Editing a nanobody against ribonuclease VapC

The target was ribonuclease VapC from Pleomorphomonadaceae.

Target sequence: MIAIDTNVLLRLMVGDEADQARRAKAVVDDALGASSEVVISPIVLAEFVWTLRRSYKLSPRDVAAHLERLLTVPSIRIVDRDVVVTAVADYRRGPADFSDYLIAAYAEREGAHSVFSFDADAVKSGRFHAVP

Starting nanobody, numbered sequentially rather than by an antibody scheme: QVQLQESGGGLVQAGGSLRLSCAASEHDIFVNAVGWFRQAPGKEREFVAAIVLIDGSTYYADSVKGRFTISRDNAKRTQYLQMSSLKPEDTAVYYCAARNLLKGLDDPEKYNYWGQGTQVTVSS

This is the structural model for those sequences.
């Protein structure tokens, strides 16, 4: 079992650094060849989304498709998978950032009755209340 | 490392049909789209078609829309290009390609893996 960080995931997905992309793929392929798992945490996914949106200018729809693809792979273990599945589904349909939907999904799992934000897009999502 | 191999090229008369196939040597969990490009002598490599693996969405160059159909068999790791109503202008080397990122599907410089190409020749 191995885990990867955000930069390793980005090299695999973008491939704009040919040497690093090749080395990242070799690490992952070795783990998969050993019938092992690759662990990705929600923190890595949040950073990954932020980078794809800001640095690579992907649309929210295309980013959601990438996240959905990662969730379908049996050998990829997503930490707190139930939270991530909920957040990805909401992110595909809503106006807020992916990290906002992670915050809301974690709050729901903990049984929070309300989640507050100063961010107008988070409030528009229907998952957050405006701070009075 | 993923290797792509095309087949099905050849000589065909104008108005005819051909079906190209492209098989991947292994599964790559980070590939999210596959496509076809073509290059005629003295010209730049141009986009033909792409398909997104997760939802099956398809994209076509205007020059082939309505005549070519891309499809994918994920279990076989094989993509197909069905070409109909072929014209002499369709004569080119056809390349299959695979892409990780779902941006710039029509940009050959953004594709991560390439086949060696298969010749399609459409005679008058």
């Amino acid at each position: 079992m191995i885990a990867i960080d955000t930069n390793v995931l980005l090299r695999l997905m973008v491939g704009d650094e040919a040497d690093q992309a090749r080395r990242a793929k070799a690490v992952v392929d070795d783990a998969l060849g050993a019938s092992s798992e690759v662990v990705i945490s929600p923190i890595v996914l949040a950073e990954f989304v932020w980078t794809l949106r800001r640095s690579y200018k992907l649309s929210p729809r295309d980013v959601a498709a990438h996240l959905e693809r990662l969730l379908t792979v049996p050998s990829i273990r997503i930490v707190d998978r139930d939270v991530v599945v909920t957040a990805v589904a909401d992110y595909r349909r809503g106006p807020a950032d992916f990290s906002d939907y992670l915050i809301a999904a974690y709050a729901e799992r903990e049984g929070a009755h309300s989640v507050f934000s100063f961010d107008a897009d988070a409030v528009k999502s229907g998952r957050f209340h405006a701070v009075p | 490392q993923v290797q792509l191999q095309e087949s099905g090229g050849g000589l065909v008369q104008a108005g005819g049909s051909l079906r190209l196939s492209c098989a991947a040597s292994e599964h790559d969990i980070f590939v999210n789209a596959v496509g076809w490009f073509r290059q005629a002598p003295g010209k730049e490599r141009e986009f033909v078609a792409a398909i997104v693996l997760i939802d099956g969405s398809t994209y076509y160059a205007d020059s082939v829309k309505g005549r070519f159909t891309i499809s994918r068999d994920n279990a076989k790791r094989t993509q197909y290009l069905q070409m109909s109503s072929l014209k002499p202008e369709d004569t080119a080397v056809y390349y299959c390609a695979a892409r990780n990122l779902l941006k710039g599907l029509d940009d050959p410089e953004k594709y991560n893996y390439w086949g060696q190409g298969t010749q399609v020749t459409v005679s008058s």

Every structure and outcome here was a computed prediction, not a laboratory measurement.

1. The first design carried L101M and L102F in the binder's CDR3 loop. L101 had rested against target V14, L58 and H66, while L102 had touched target D62 and H66 and made a backbone hydrogen bond to H66. The predicted outcome for binding was a steep decline, so the starting design remained the parent, the best design so far and the base for new edits. The variant could not be placed reliably on the target. A longer methionine or a bulkier phenylalanine may have fitted poorly, but their effects could not be separated.

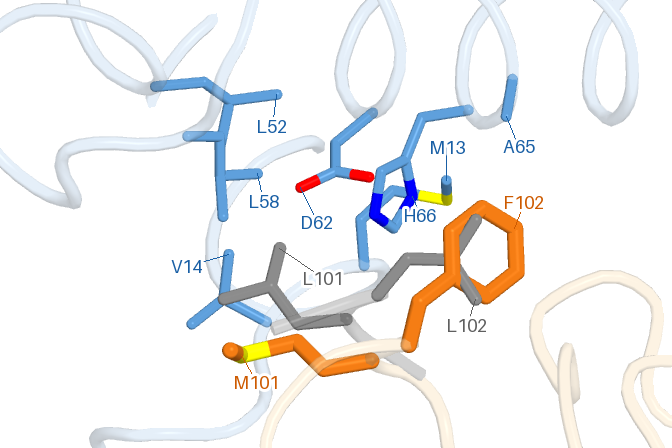
L101M and L102F near target V14, L58, D62 and H66, with old side chains in gray, new ones in orange and target residues in blue. Dashes in these pictures mark polar contacts in a single prediction; the discussion ignores those that don't recur across predictions.

2. This design paired F30M in CDR1 with N100L in CDR3. F30 had lain against target L12 and M13, and N100 had touched M13 and hydrogen-bonded to the backbone of L12. The computed verdict was a large loss, and the parent stayed. No dependable pose emerged. The greasy helical patch may have preferred an aromatic ring at binder position 30, although N100L could also have been responsible.

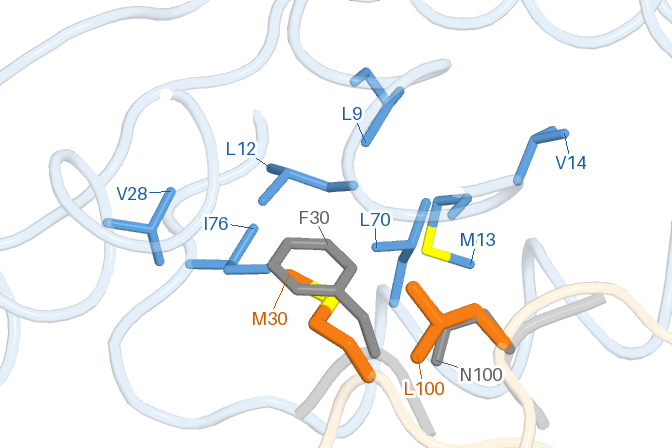
F30M and N100L beside target L9, L12, M13 and V28.

3. D28E lengthened a CDR1 residue that had formed a salt bridge with target K25, and L102P replaced the leucine lying on target D62 and H66. Relative to the parent, the pair greatly weakened the predicted association and was dropped. Its binding geometry was uncertain. Proline restricts the backbone and has no amide hydrogen, so it plausibly disturbed the loop beside target H66, though it was not tested alone.

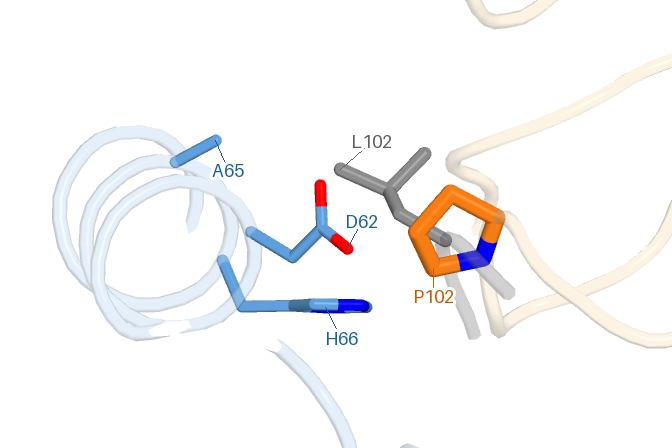
L102P next to target D62, A65 and H66.

4. E26L and F30I both fell in CDR1. E26 had made no lasting contact, whereas F30 had covered target L12 and M13. For this variant, binding was predicted to deteriorate sharply, and the parent was kept. There was no trustworthy pose to inspect. A second nonaromatic replacement for F30 again suggested that the ring mattered, with E26L as a possible contributor.

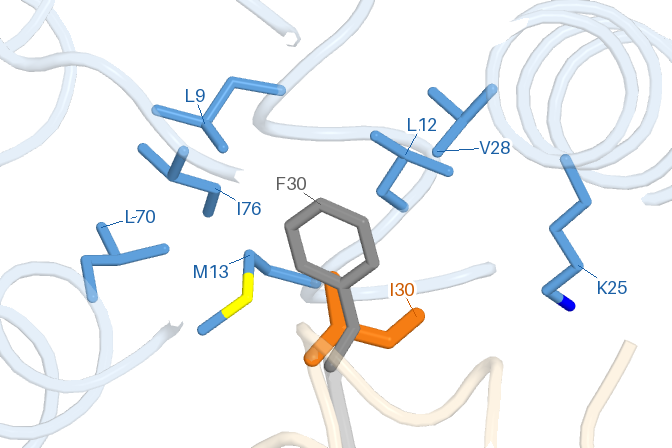
F30I among target L12, M13, V28 and I76.

5. The binder next received L53V in CDR2 and N100R. L53 had no consistent partner, and N100 had met target M13 and the backbone of L12. The expected result was a decline in binding, so neither edit was kept. The new contacts could not be determined. A positive arginine may have been unwelcome near target R11 and K25, but the valine's share was unknown.

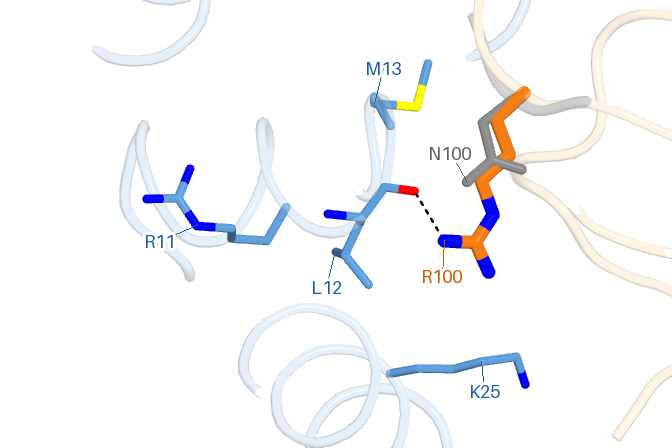
N100R near target R11, L12, M13 and K25.

6. L53I came alone, changing the same CDR2 leucine that had lacked a steady contact. The computed verdict was a gain, and this design became the parent. I53 only grazed target R69, which hardly explained the result. Isoleucine branches closer to the backbone than leucine, and it may have helped by adjusting the shape of the loop.

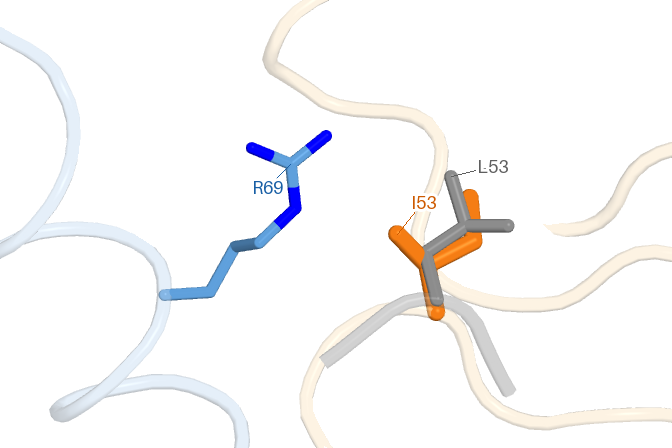
L53I with target R69.

7. I54T changed the neighboring CDR2 residue, which in the new parent had leaned on target A65 and R69. The edit greatly weakened the modelled association and was discarded. Although no reliable pose remained, the single edit tied the loss to this position. Threonine is smaller than isoleucine and carries a hydroxyl, probably a poor match for the methyl group of target A65 and the hydrocarbon stem of R69.

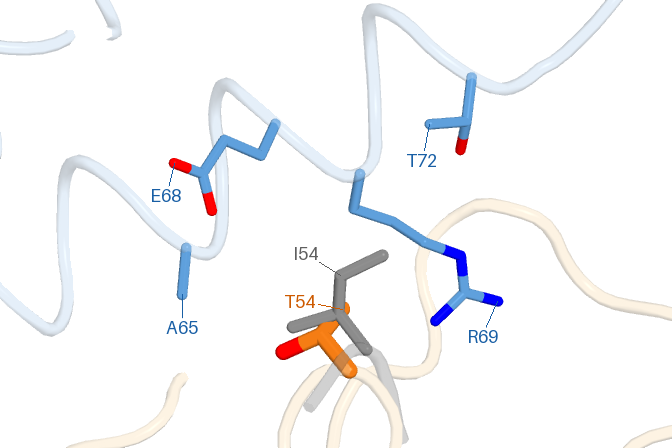
I54T beside target A65, E68 and R69.

8. N32L replaced a CDR1 asparagine that had sat against target H66 and R69 and hydrogen-bonded to R69. Binding was predicted to deteriorate severely, leaving the parent in place. The variant's position on the target was unresolved. Leucine is close to asparagine in size but cannot form side-chain hydrogen bonds, so this spot likely needed a polar group.

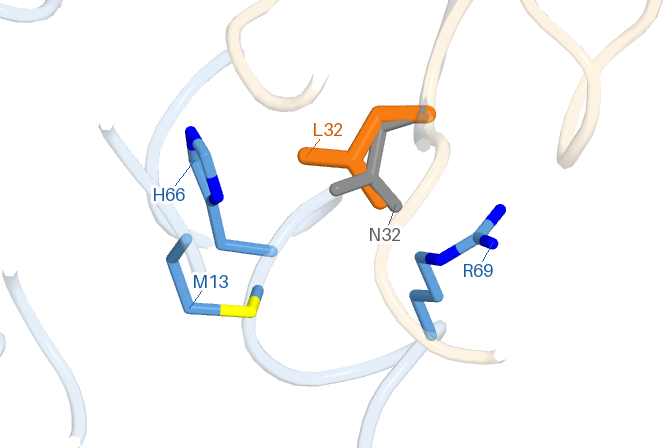
N32L near target M13, H66 and R69.

9. V31E put an acid at a CDR1 position whose backbone had hydrogen-bonded to target R69. The predicted outcome was a decline, and valine was retained. E31 kept that bond. Elsewhere, binder H27 gained a hydrogen bond to target R69, I29 reached target L32, and F30 reached target L9, while D28 lost its salt bridge to target K25. These mixed changes gave no clear explanation, and they showed that added contacts need not mean a better design.

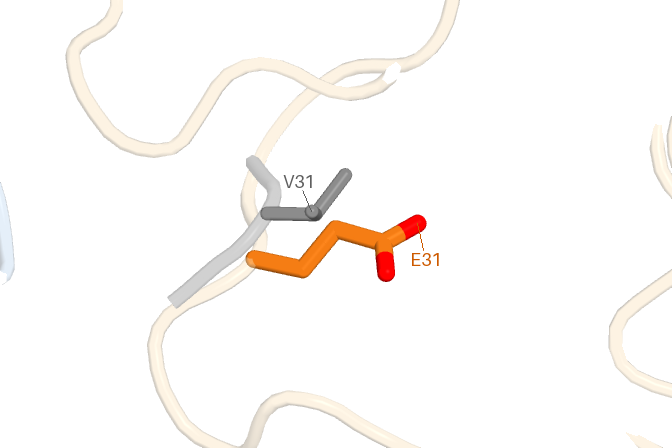
V31E, with no target residue close enough to be drawn.

10. F30W enlarged the ring that in this parent had touched target L12 and V28, and I54V shortened the side chain on target A65 and R69. The verdict was a predicted gain, and both edits joined L53I in the parent. W30 spread across target L9, L12, M13 and V28, while V54 met target A65, E68 and R69. The broad indole probably covered the hydrophobic patch more fully, and valine, unlike the similarly shaped threonine, kept position 54 nonpolar. Neither edit could be credited alone.

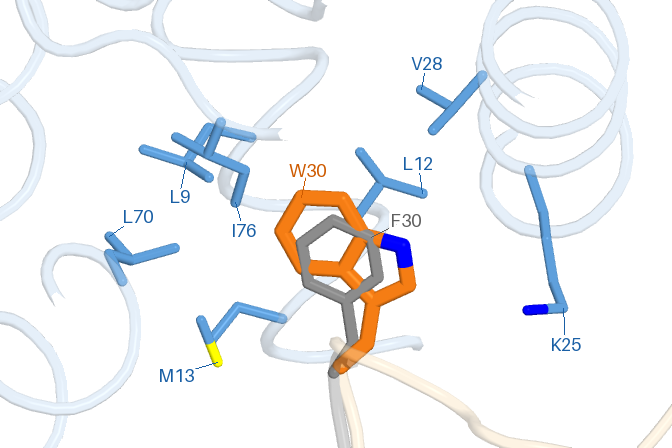
F30W among target L9, L12, M13 and V28.

11. D55N and N100W were made together. D55 in CDR2 had formed a salt bridge with target R92, and N100 had still touched target M13 and bonded to the L12 backbone. Compared with the parent, the predicted association was much weaker, and the pair was set aside. No convincing pose was found. Neutralizing D55 would have removed a charge pair, and tryptophan may have been too bulky at position 100, so either could have caused the loss.

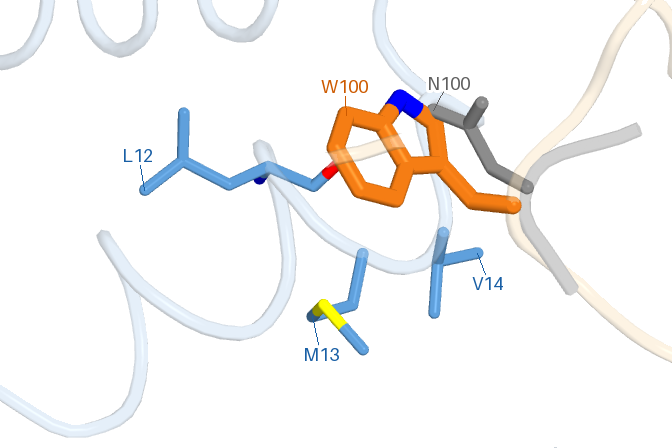
N100W beside target L12, M13 and V14.

12. This design combined I29W in CDR1 with N100Y. I29 had contacted target V73 and I76, while N100 had engaged target M13 and the L12 backbone. Binding was predicted to improve, and the design became the parent. W29 lay on target V73 and P74 and made a backbone hydrogen bond to R69. Y100 gave up the bond to target L12 and rested on M13 and K25. Binder W30 gained a hydrogen bond to target D29 and contact with I76, but left L9. Binder D28 lost its salt bridge to target K25, and V54 parted from target R69. Broader aromatic packing plausibly outweighed these losses, though neither edit was isolated.

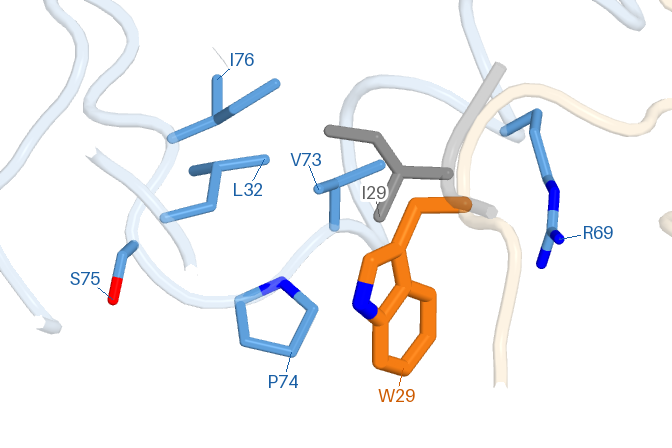
I29W near target R69, V73, P74 and I76.

13. L101T and L102H made both CDR3 leucines polar. L101 had nestled against target V14 and L58, and L102 against target D62 and H66, with its backbone bonded to H66. The computed outcome was a large decline in binding, and the leucines stayed. New contacts could not be assigned with confidence. The pair had probably supplied nonpolar surface that threonine and histidine could not replace.

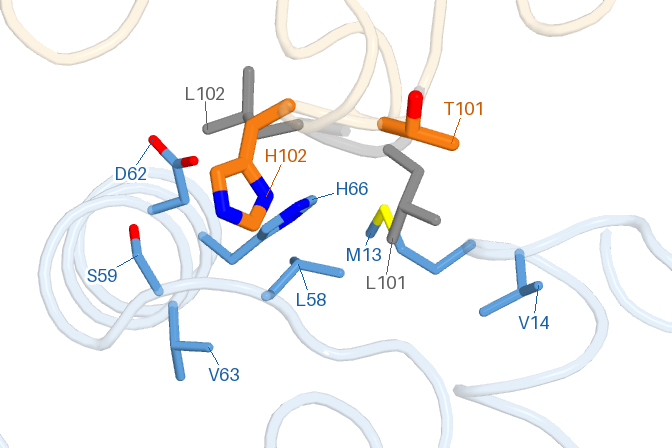
L101T and L102H laid onto the parent's pose, near target V14, L58, D62 and H66.

14. Y59W in CDR2 accompanied Y100Q. Y59 had only brushed target R61, whereas Y100 had covered target M13 and K25. The modelled verdict was a loss, so both tyrosines were kept. W59 found no steady partner, and Q100 traded the packing for a hydrogen bond to the target's L12 backbone. Binder D28 regained its salt bridge to target K25 and added a backbone hydrogen bond to R69. Binder W30 picked up target K25 but left I76, and N32 lost its packing against target R69. The restored polar bonds may have been worth less than the lost packing, although Y59W could have contributed.

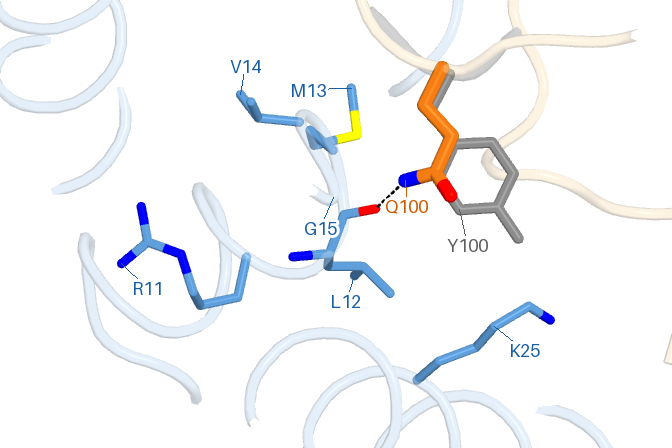
Y100Q beside target L12, M13 and K25.

15. Y59F removed the hydroxyl from the tyrosine skimming target R61, and L101N replaced the leucine on target V14 and L58. Relative to the parent, the edits weakened the predicted association substantially and were not carried forward. The pose was too uncertain to interpret. A polar amide facing two hydrophobic residues seemed the likelier cause, since Y59 had made so little contact.

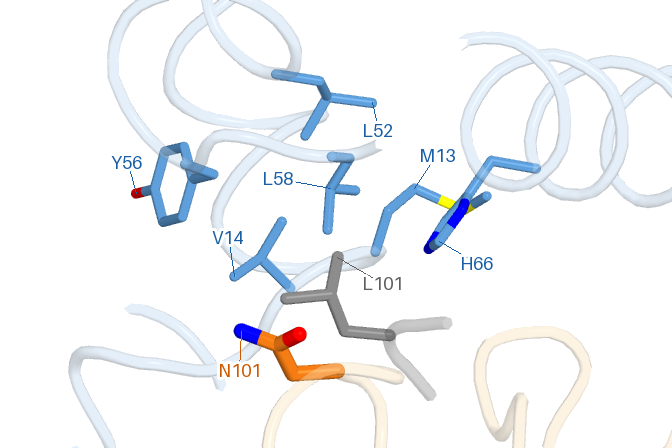
L101N among target V14, L52, Y56 and L58.

16. D28T was paired with V54K. D28 had made only glancing contact with target K25 and R69, while V54 had sat on target A65 and E68. For this variant, binding was expected to deteriorate greatly, and the parent stood. It yielded no credible pose. Lysine might have paired with target E68, but its length and charge probably suited the small nonpolar site at A65 poorly, especially with target R69 and R92 nearby. The effect of D28T was not separable.

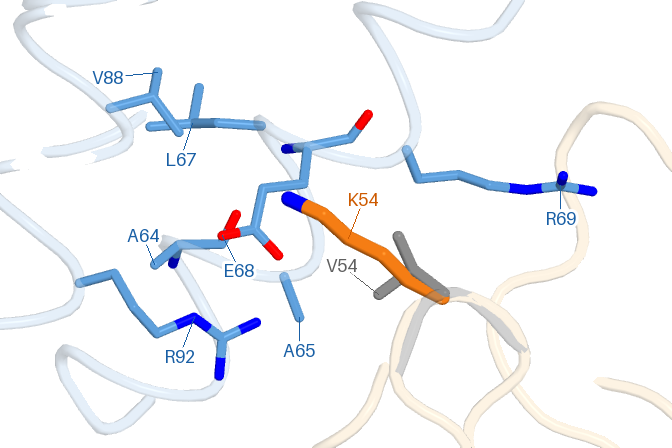
V54K laid onto the parent's pose, near target A65, E68, R69 and R92.

17. L102G removed the side chain that had pressed on target D62 and H66, at a position whose backbone had bonded to H66. The predicted outcome was a steep decline, and the edit was rejected. No reliable interface emerged. Glycine can still form backbone hydrogen bonds, so the loss probably reflected missing side-chain packing, a more flexible loop, or both.

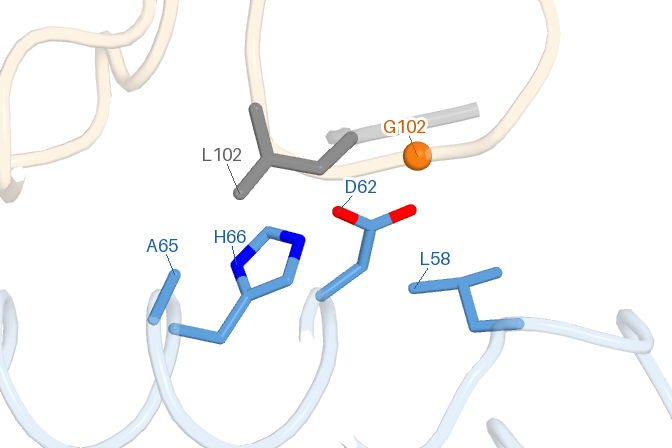
L102G laid onto the parent's pose, beside target D62, A65 and H66.

The best design overall was design 12, which carried I29W, F30W, L53I, I54V and N100Y. It was predicted to bind far better than the starting nanobody, and its interface was modelled with confidence.

Final sequence: QVQLQESGGGLVQAGGSLRLSCAASEHDWWVNAVGWFRQAPGKEREFVAAIVIVDGSTYYADSVKGRFTISRDNAKRTQYLQMSSLKPEDTAVYYCAARYLLKGLDDPEKYNYWGQGTQVTVSS

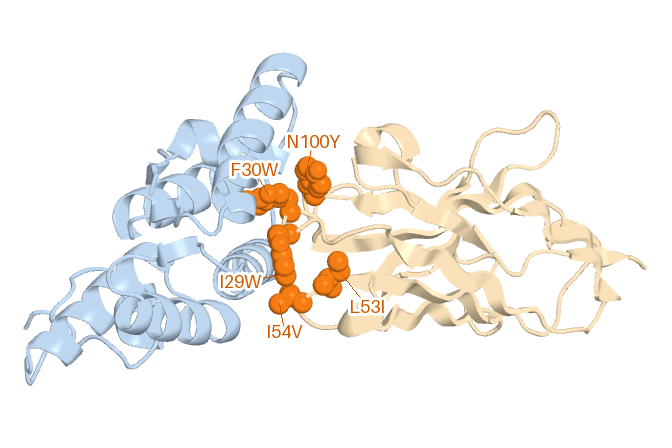
The whole final complex, with the target in pale blue, the binder in pale orange and the side chains that differ from the start as orange spheres.

Against this target, the predictions favored aromatic side chains on the hydrophobic surfaces. Binder W30 covered target L12, M13, V28, L70 and I76 and hydrogen-bonded to D29, W29 covered target V73 and P74, and Y100 lay on target M13 and K25. Each arrived with a second edit, so the combination was better supported than any one residue. Bulk alone was no guarantee, since the design with tryptophan at position 100 fared badly.

The predictions also favored aliphatic side chains elsewhere in the binder: leucine at 101 against target V14 and L58, leucine at 102 against target D62 and H66, valine or isoleucine at 54 against target A65, and isoleucine at 53 despite its scant contact. A polar asparagine was preferred to leucine at 32, beside target H66 and R69. The best design also had a salt bridge from D55 to target R92, and hydrogen bonds from the V31 backbone to target R69, from S57 to target R61 and from K103 to the backbone of target K57, although none was shown to be essential.

The clearest edits to avoid, each predicted to be harmful on its own, were I54T, N32L, L102G and, less severely, V31E. Paired edits also argued against nonaromatic residues at 30, lysine at 54, and replacing either leucine at 101 or 102.